# Nanobody mutations against a DUF7669 domain-containing protein

The target, a DUF7669 domain-containing protein from Actinomycetes: MTARDDILAAANRLANRSSDRTFTLAEVITDVRRSGRRYAESTIRTHVTSRMCANAPNHHAVTYDDLYSLGDGRYRLNRES

The starting nanobody, numbered sequentially along the chain: QVQLVESGGGLVQAGGSLRLSCTASGYISSFNSLAWYRQAPGKERELVAAIMRRGNTLYADSVKGRFTISRDNTKNTVSLQMDSLKPEDTAVYYCNAIRADSETDDIRRFWGQGTQVTVSS

The predicted pose of the binder on its target:
């Protein structure tokens, strides 16, 4: 189990509860915490906003294409990259 | 100061094709992503397709296999080829661009004014 795996699980739960299938960083942090995982908030933030975000800012270390930023603080799952 | 101008919308019979185009006033290679959204009457605006600066793409499940997003950096355009159109594809289509300031991480969102696509049965 990695932070990425736990964040993806959280993102899926949040997307399934949202009518537009979007979520915020704050919602991800809360959901991961409820699952009993104790990542630093900064670890979750870096994963959501950079490492896992396909359209993250240019100087961010993008490793995975898991998420897409809508540009207003909301994200969605990028199920097909 | 970025302006996005859509074209290519119109009326088409089901099973037909349309190609939407969006021209930007700046270099499109500078955007972190370019996308097409659509909004049908009474529905929320939804992401249809996106292309990232690195070239990877994203499609909504409802259009996968029928729509193709592409960009031409020399013409400063992003396009959406829409094939096998269905009446449920009827909507106003909006071009969208996201740019993050490399020094401040400020995120700027830019929207076109939209182009109507109507698919008759």
């Amino acid at each position: 189990m990695t932070a990425r795996d736990d964040i993806l699980a959280a993102a899926n739960r949040l997307a399934n509860r949202s009518s537009d299938r979007t979520f915020t960083l704050a919602e991800v942090i809360t959901d991961v915490r409820r699952s009993g995982r104790r990542y630093a908030e900064s670890t979750i933030r870096t994963h959501v906003t950079s490492r896992m975000c396909a359209n993250a800012p240019n100087h961010h270390a993008v490793t995975y294409d898991d998420l897409y930023s809508l540009g207003d603080g909301r994200y969605r799952l990028n199920r097909e990259s | 100061q970025v302006q996005l101008v859509e074209s290519g919308g119109g009326l088409v019979q089901a099973g037909g094709s349309l190609r939407l185009s969006c021209t930007a006033s700046g270099y499109i290679s500078s955007f972190n992503s370019l996308a097409w959204y659509r909004q049908a009457p009474g529905k929320e605006r939804e992401l249809v397709a996106a292309i990232m600066r690195r070239g990877n793409t994203l499609y909504a499940d409802s259009v996968k296999g029928r729509f193709t997003i592409s960009r031409d950096n020399t013409k400063n355009t992003v396009s959406l080829q829409m094939d096998s159109l269905k009446p449920e594809d009827t909507a106003v289509y909006y071009c969208n661009a996201i740019r993050a300031d490399s020094e401040t991480d400020d995120i700027r969102r830019f929207w076109g004014q939209g182009t109507q696509v109507t698919v008759s049965s």

All structures and outcomes here come from computer prediction, and none was measured.

## Contacts with the target's 54–65 stretch

In CDR2, the binder's Met52 rests against target Ala54, Asn55 and Tyr68. Is a candidate with glutamate in place of Met52 predicted to bind worse than the parent sequence?

Result: Yes, far worse, and the model cannot place it reliably. The likely cost is burying a charge against uncharged neighbours.

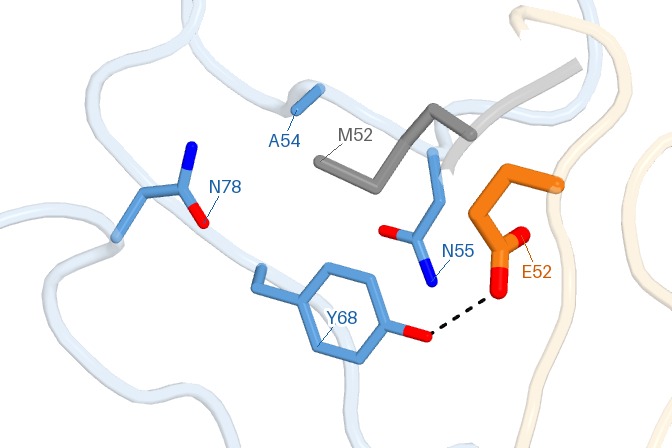
Glutamate in place of Met52 near target Ala54, Asn55, Tyr68 and Asn78, with the old side chain gray, the new one orange and target residues blue. Only one of the repeated predictions is pictured each time, with dashes for its possible hydrogen bonds; the text follows the consensus of the predictions, so the two can differ.

Binder Arg54 forms a salt bridge with target Asp65, and the backbone of Ser102 in CDR3 hydrogen-bonds to target His59. Do lysine in place of Arg54 and glycine in place of Ser102 together favour or disfavour predicted binding?

Result: They do neither, so the parent sequence stays. The lysine only grazes target Val62, and the glycine brushes the target's 57–60 stretch. Both original bonds appear dispensable.

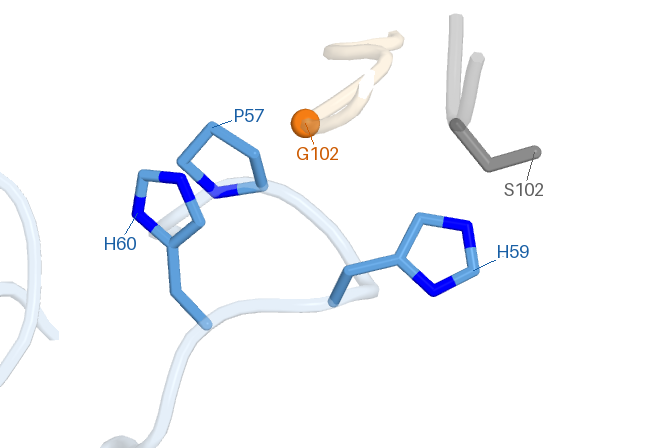
Glycine in place of Ser102 near target Pro57, His59 and His60, with the old binder overlaid on the new pose.

## CDR1 and CDR2 beside target Asn55

In CDR1, binder Asn32 lies against target Asn55 and hydrogen-bonds to Asn58 and the Ala56 backbone. Does tryptophan in place of Asn32 make a better binder in the prediction?

Result: No, a worse one, with no dependable binding geometry. The large ring probably cannot reproduce the small amide's hydrogen bonds to this loop.

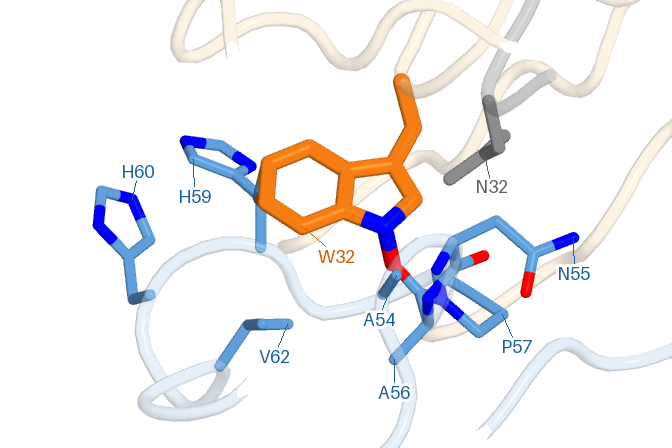
Tryptophan in place of Asn32 near target Ala54 to Pro57, His59, His60 and Val62.

Binder Ser33 sits against target Asn55 and Tyr68 and hydrogen-bonds to both, while Tyr59 in CDR2 has no lasting target contact. Is predicted binding worse with threonine in place of Ser33 and leucine in place of Tyr59?

Result: Yes, it is worse, and the placement is uncertain. Threonine's extra methyl may crowd the interface, but the leucine could also be responsible.

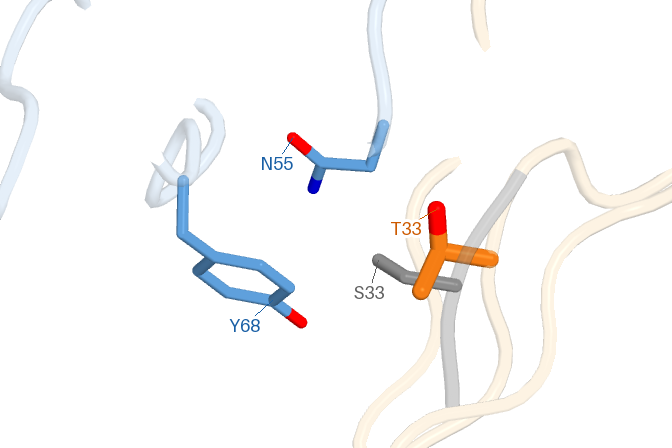
Threonine in place of Ser33 beside target Asn55 and Tyr68.

Binder Ser33 still bonds to target Asn55 and Tyr68. Does glutamine in place of Ser33 favour or disfavour modelled binding?

Result: It strongly disfavours binding, and the model finds no convincing arrangement. Glutamine can also hydrogen-bond, so its length is the likelier problem.

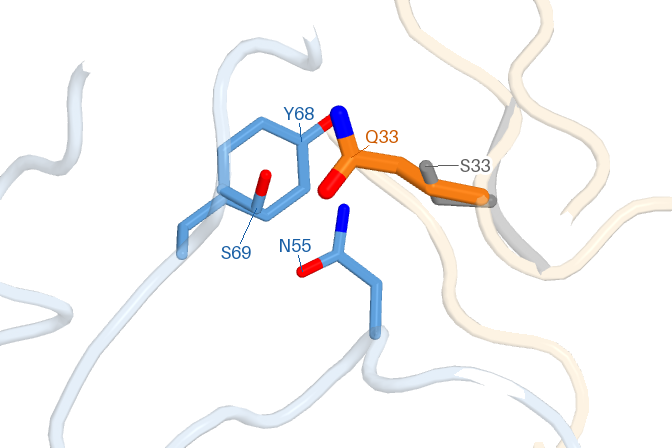
Glutamine in place of Ser33 near target Asn55, Tyr68 and Ser69, with the variant overlaid on the earlier pose.

Does serine in place of Met52, the binder residue touching target Ala54, Asn55 and Tyr68, improve predicted binding?

Result: No, it is about the same, and the serine is not kept. Of those neighbours it retains only Asn55, while binder Asn56 moves against target Ala54 and Asp65. Methionine's bulk seems optional, which suggests that charge was glutamate's problem.

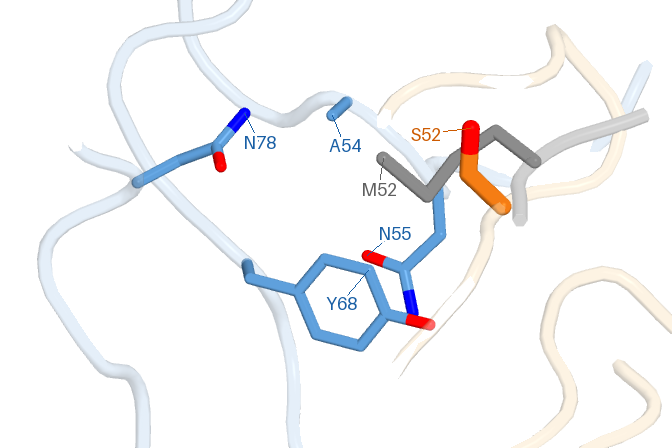
Serine in place of Met52 near target Ala54, Asn55, Tyr68 and Asn78.

## CDR3 and the surface around target Tyr68

In CDR3, binder Asp105 hydrogen-bonds to target His59 and His60. Is the candidate with glycine in place of Asp105 expected to bind worse?

Result: No, it is predicted to bind better and becomes the parent sequence. The glycine only skims target Pro57, so contacts do not explain the gain. It may let the loop bend more comfortably.

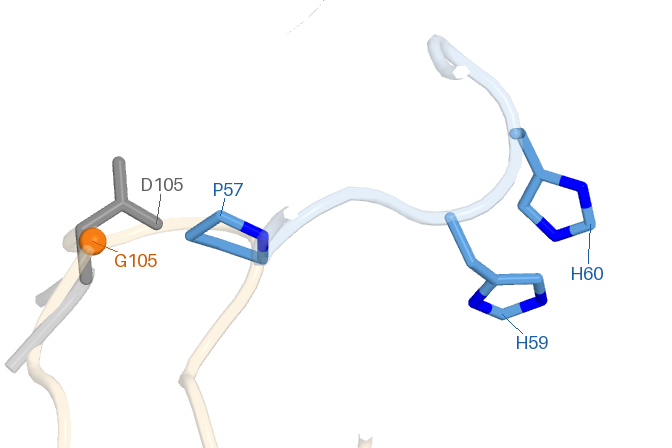
Glycine in place of Asp105 near target Pro57, His59 and His60.

In CDR2, binder Leu58 leans on target Tyr68 and Asn78. Does isoleucine in place of Leu58 favour or disfavour predicted binding?

Result: It does neither, and leucine stays. Isoleucine touches the same residues, so either hydrophobic shape seems to fit.

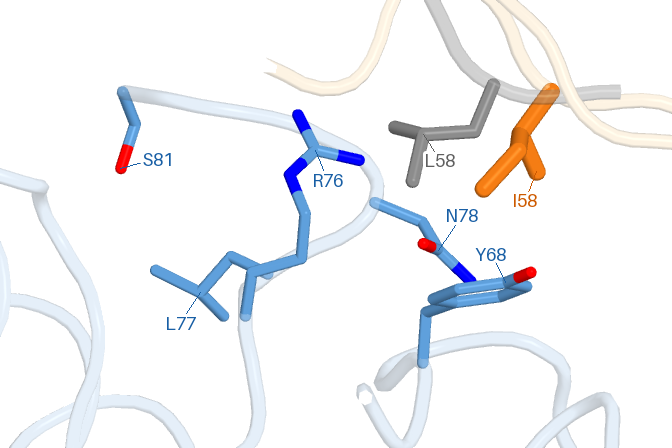
Isoleucine in place of Leu58 near target Tyr68, Arg76, Leu77, Asn78 and Ser81.

In CDR3, binder Ile107 contacts target Gly71. Does tryptophan in place of Ile107 make a better binder in the model?

Result: Yes, it does, and the mutation is carried forward. Tryptophan reaches target Pro57 and Ser69 as well as Gly71, and binder Ser102 now meets Pro57. The broad ring probably covers these small residues more fully than isoleucine can.

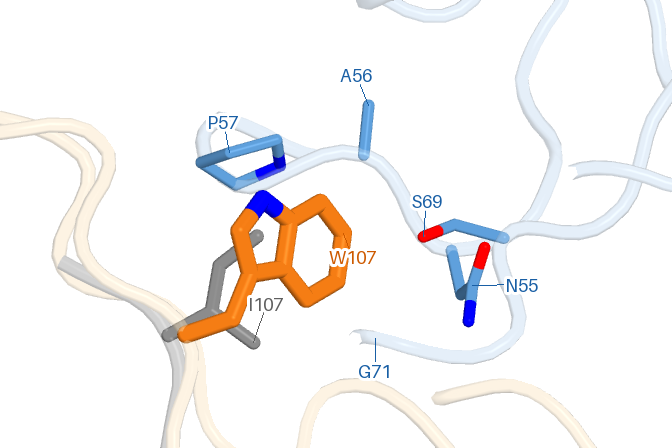
Tryptophan in place of Ile107 near target Asn55, Ala56, Pro57, Ser69 and Gly71.

At the base of CDR3, binder Asn96 makes only slight contact with target Tyr68. Is predicted binding worse with tyrosine in place of Asn96?

Result: Yes, far worse. The tyrosine hydrogen-bonds to the backbone of target Leu70, but binder Asn32 loses its contact with target Asn55 and its bond to the Pro57 backbone. The added bulk may push the binder out of position.

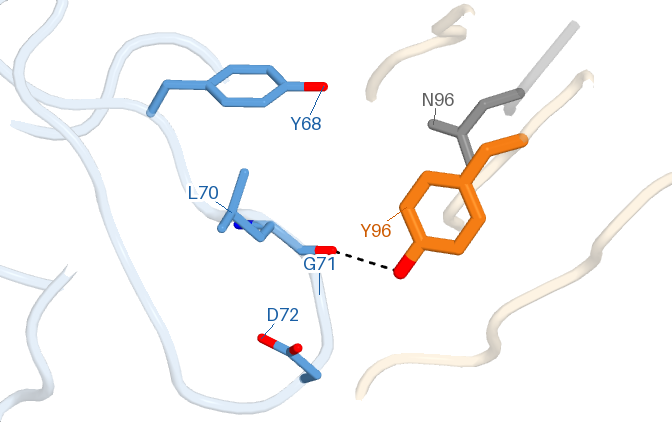
Tyrosine in place of Asn96 near target Tyr68, Leu70, Gly71 and Asp72.

## From target Asp65 to the Asn55 loop

In CDR2, binder Asn56 hydrogen-bonds to target Asp65, and Leu58 rests on target Tyr68 and Asn78. Do histidine in place of Asn56 and asparagine in place of Leu58 favour or disfavour computed binding?

Result: Together they disfavour it. The histidine touches target Asp65 and Asn78, the new asparagine bonds to the target's Leu77 backbone, and binder positions 33 and 58 both lose Tyr68. Uncovering that ring is a plausible cost, though neither mutation is tested alone.

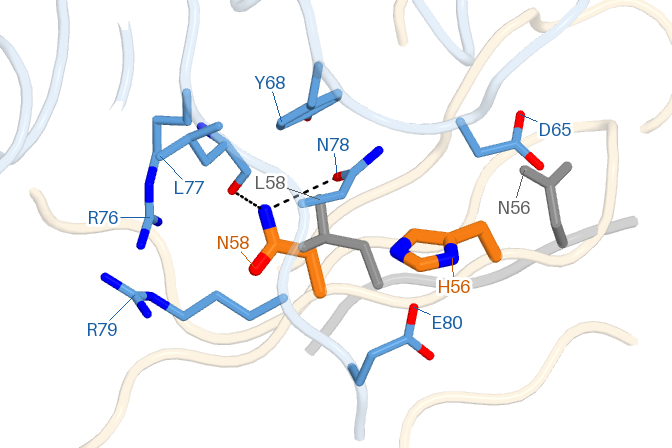
Asparagine in place of Leu58 and histidine in place of Asn56 near target Asp65, Tyr68 and Arg76 to Glu80.

Binder Ser102 now lies against target Pro57 and Asn58. Does arginine in place of Ser102 improve predicted binding?

Result: No, it makes little difference and is not kept. The arginine touches only target Asn58 and forms no salt bridge, so its charge probably goes unused.

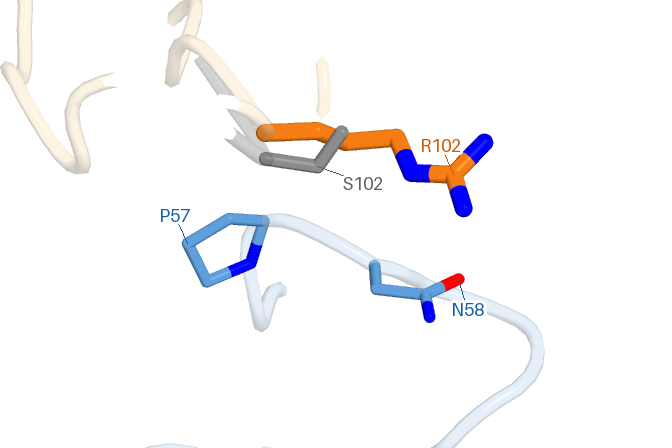
Arginine in place of Ser102 beside target Pro57 and Asn58.

Binder Ser33 contacts and hydrogen-bonds to target Asn55 and Tyr68. Is the candidate with glycine in place of Ser33 predicted to bind worse?

Result: No, it is predicted to bind far better and becomes the parent sequence. Glycine hardly reaches target Tyr68, and binder Asn32 switches a backbone partner from target Pro57 to Asn55. Binder Leu47 loses contact with target Tyr68 and Arg76. Given the threonine and glutamine results, space here seems more valuable than serine's hydrogen bonds.

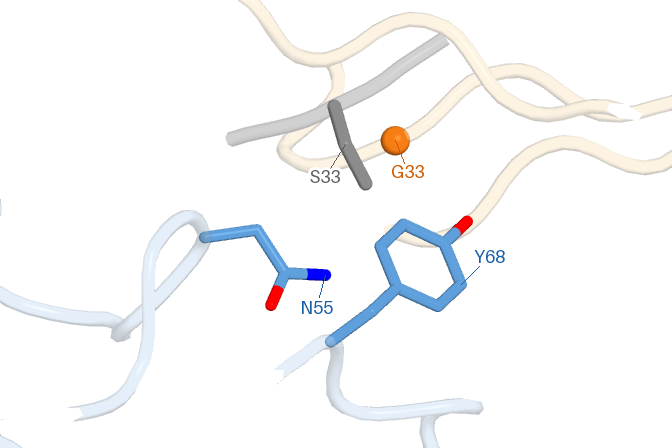
Glycine in place of Ser33 beside target Asn55 and Tyr68.

## Around target Pro57 and Asp65

In CDR3, binder Asp101 brushes target Pro57, while Trp107 covers target Asn55, Pro57, Ser69 and Gly71. Do isoleucine in place of Asp101 and aspartate in place of Trp107 favour or disfavour predicted binding?

Result: They strongly disfavour it, leaving no trustworthy model of the complex. Exchanging a broad ring for a small charged group is the likely cause, but the isoleucine may contribute.

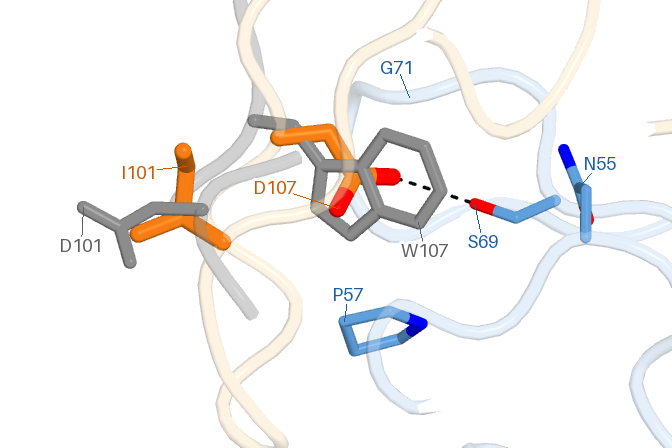
Aspartate in place of Trp107 and isoleucine in place of Asp101 near target Asn55, Pro57, Ser69 and Gly71.

Binder Gly33 grazes target Tyr68, and Trp107 spans target Asn55, Pro57, Ser69 and Gly71. Do serine in place of Gly33 and histidine in place of Trp107 make a better binder in the prediction?

Result: No, a far worse one. Serine regains its bonds to target Asn55 and Tyr68, while binder Asn32 loses its bond to the Asn55 backbone. Histidine bonds to target Ser69 and touches Gly71, but leaves Asn55 and Pro57. Each mutation removes an earlier favourable residue, so both may contribute.

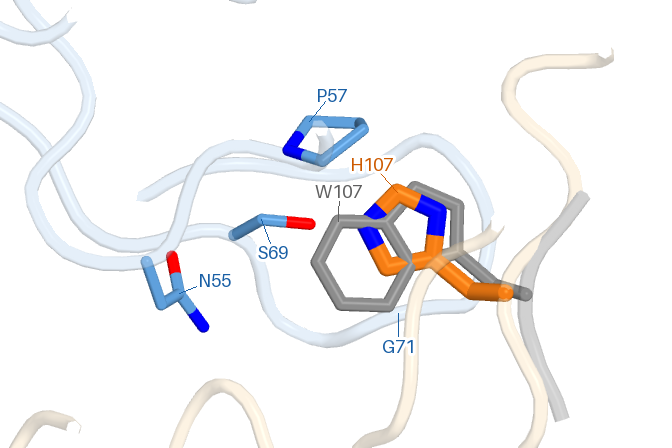
Histidine in place of Trp107 near target Asn55, Pro57, Ser69 and Gly71.

Binder Asn56 now only brushes target Ala54 and Asp65, and Asp101 just reaches target Pro57. Is modelled binding worse with threonine in place of Asn56 and serine in place of Asp101?

Result: No, it is better, and both mutations enter the parent sequence. Threonine sits against target Asp65 and hydrogen-bonds to it, serine still only skims Pro57, and binder Leu47 regains target Arg76. The hydroxyl–carboxylate bond may help, but the two mutations' effects cannot be separated.

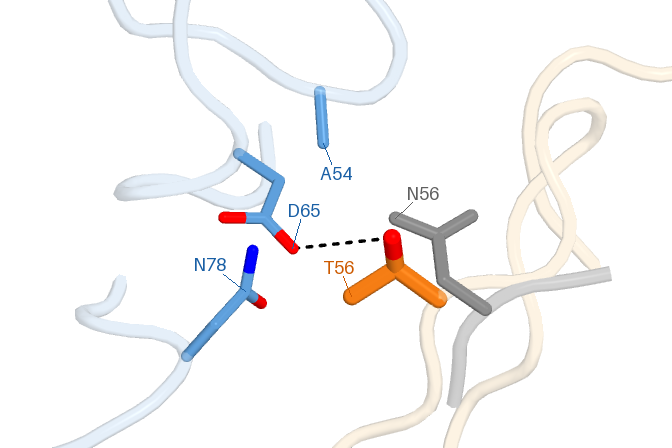
Threonine in place of Asn56 near target Ala54, Asp65 and Asn78.

Binder Arg54 now has no persistent target contact. Does tryptophan in place of Arg54 favour or disfavour predicted binding?

Result: It does neither, so arginine stays. Tryptophan lies against target His59 and hydrogen-bonds to it, but binder Asn32 loses its bond to the target's Ala56 backbone. The gain and loss may cancel.

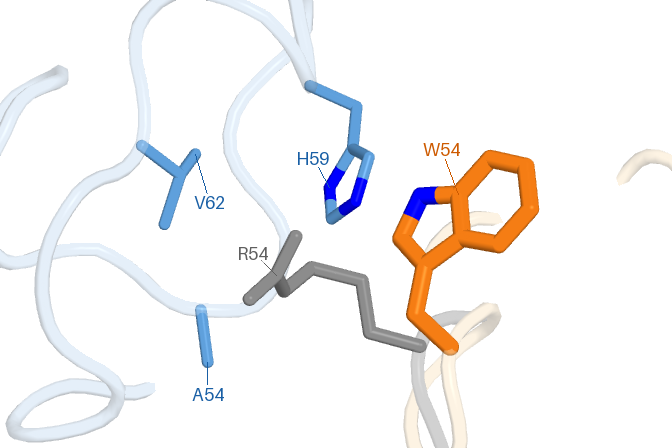
Tryptophan in place of Arg54 near target Ala54, His59 and Val62.

## The whole interface

The best design carries Gly33, Thr56, Ser101, Gly105 and Trp107. It is predicted to bind far better than the starting nanobody, with a confidently modelled interface.

Its sequence: QVQLVESGGGLVQAGGSLRLSCTASGYISSFNGLAWYRQAPGKERELVAAIMRRGTTLYADSVKGRFTISRDNTKNTVSLQMDSLKPEDTAVYYCNAIRASSETGDWRRFWGQGTQVTVSS

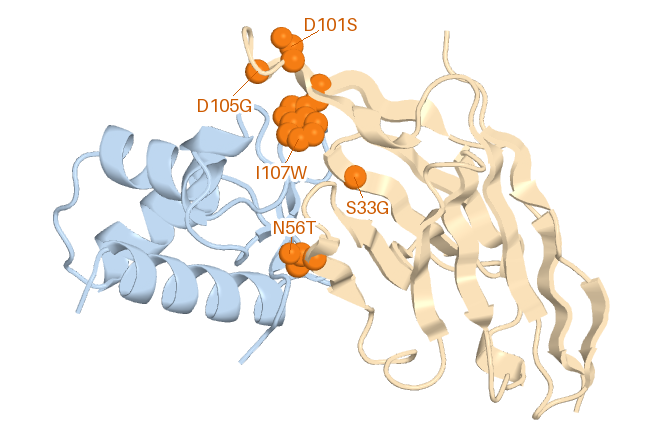
The final complex, with the target pale blue, the binder pale orange and side chains that differ from the start as orange spheres.

Along the target's Asn55 loop, the predictions favour a small polar residue at binder position 32, where asparagine bonds to the Asn55 and Ala56 backbone, with glycine leaving room at 33. They favour a broad aromatic ring at 107, covering target Asn55, Pro57, Ser69 and Gly71. Binder Ile98, Ala100 and Arg109 add contacts nearby, although none is varied here.

Around target Tyr68, the predictions favour uncharged neighbours: leucine or isoleucine at binder position 58, and methionine or serine at 52, alongside the untested Ala50. Threonine at 56 appears to suit target Asp65, though it is only tried together with Ser101. Glycine is preferred to aspartate at 105, and the mutations tried at 54 and 102 make little difference.

The predictions argue against bulk at binder positions 32, 33 and 96, a negative charge at 52, and probably a polar residue at 58 or a smaller one at 107. On this surface, close fit appears to matter more than extra hydrogen bonds.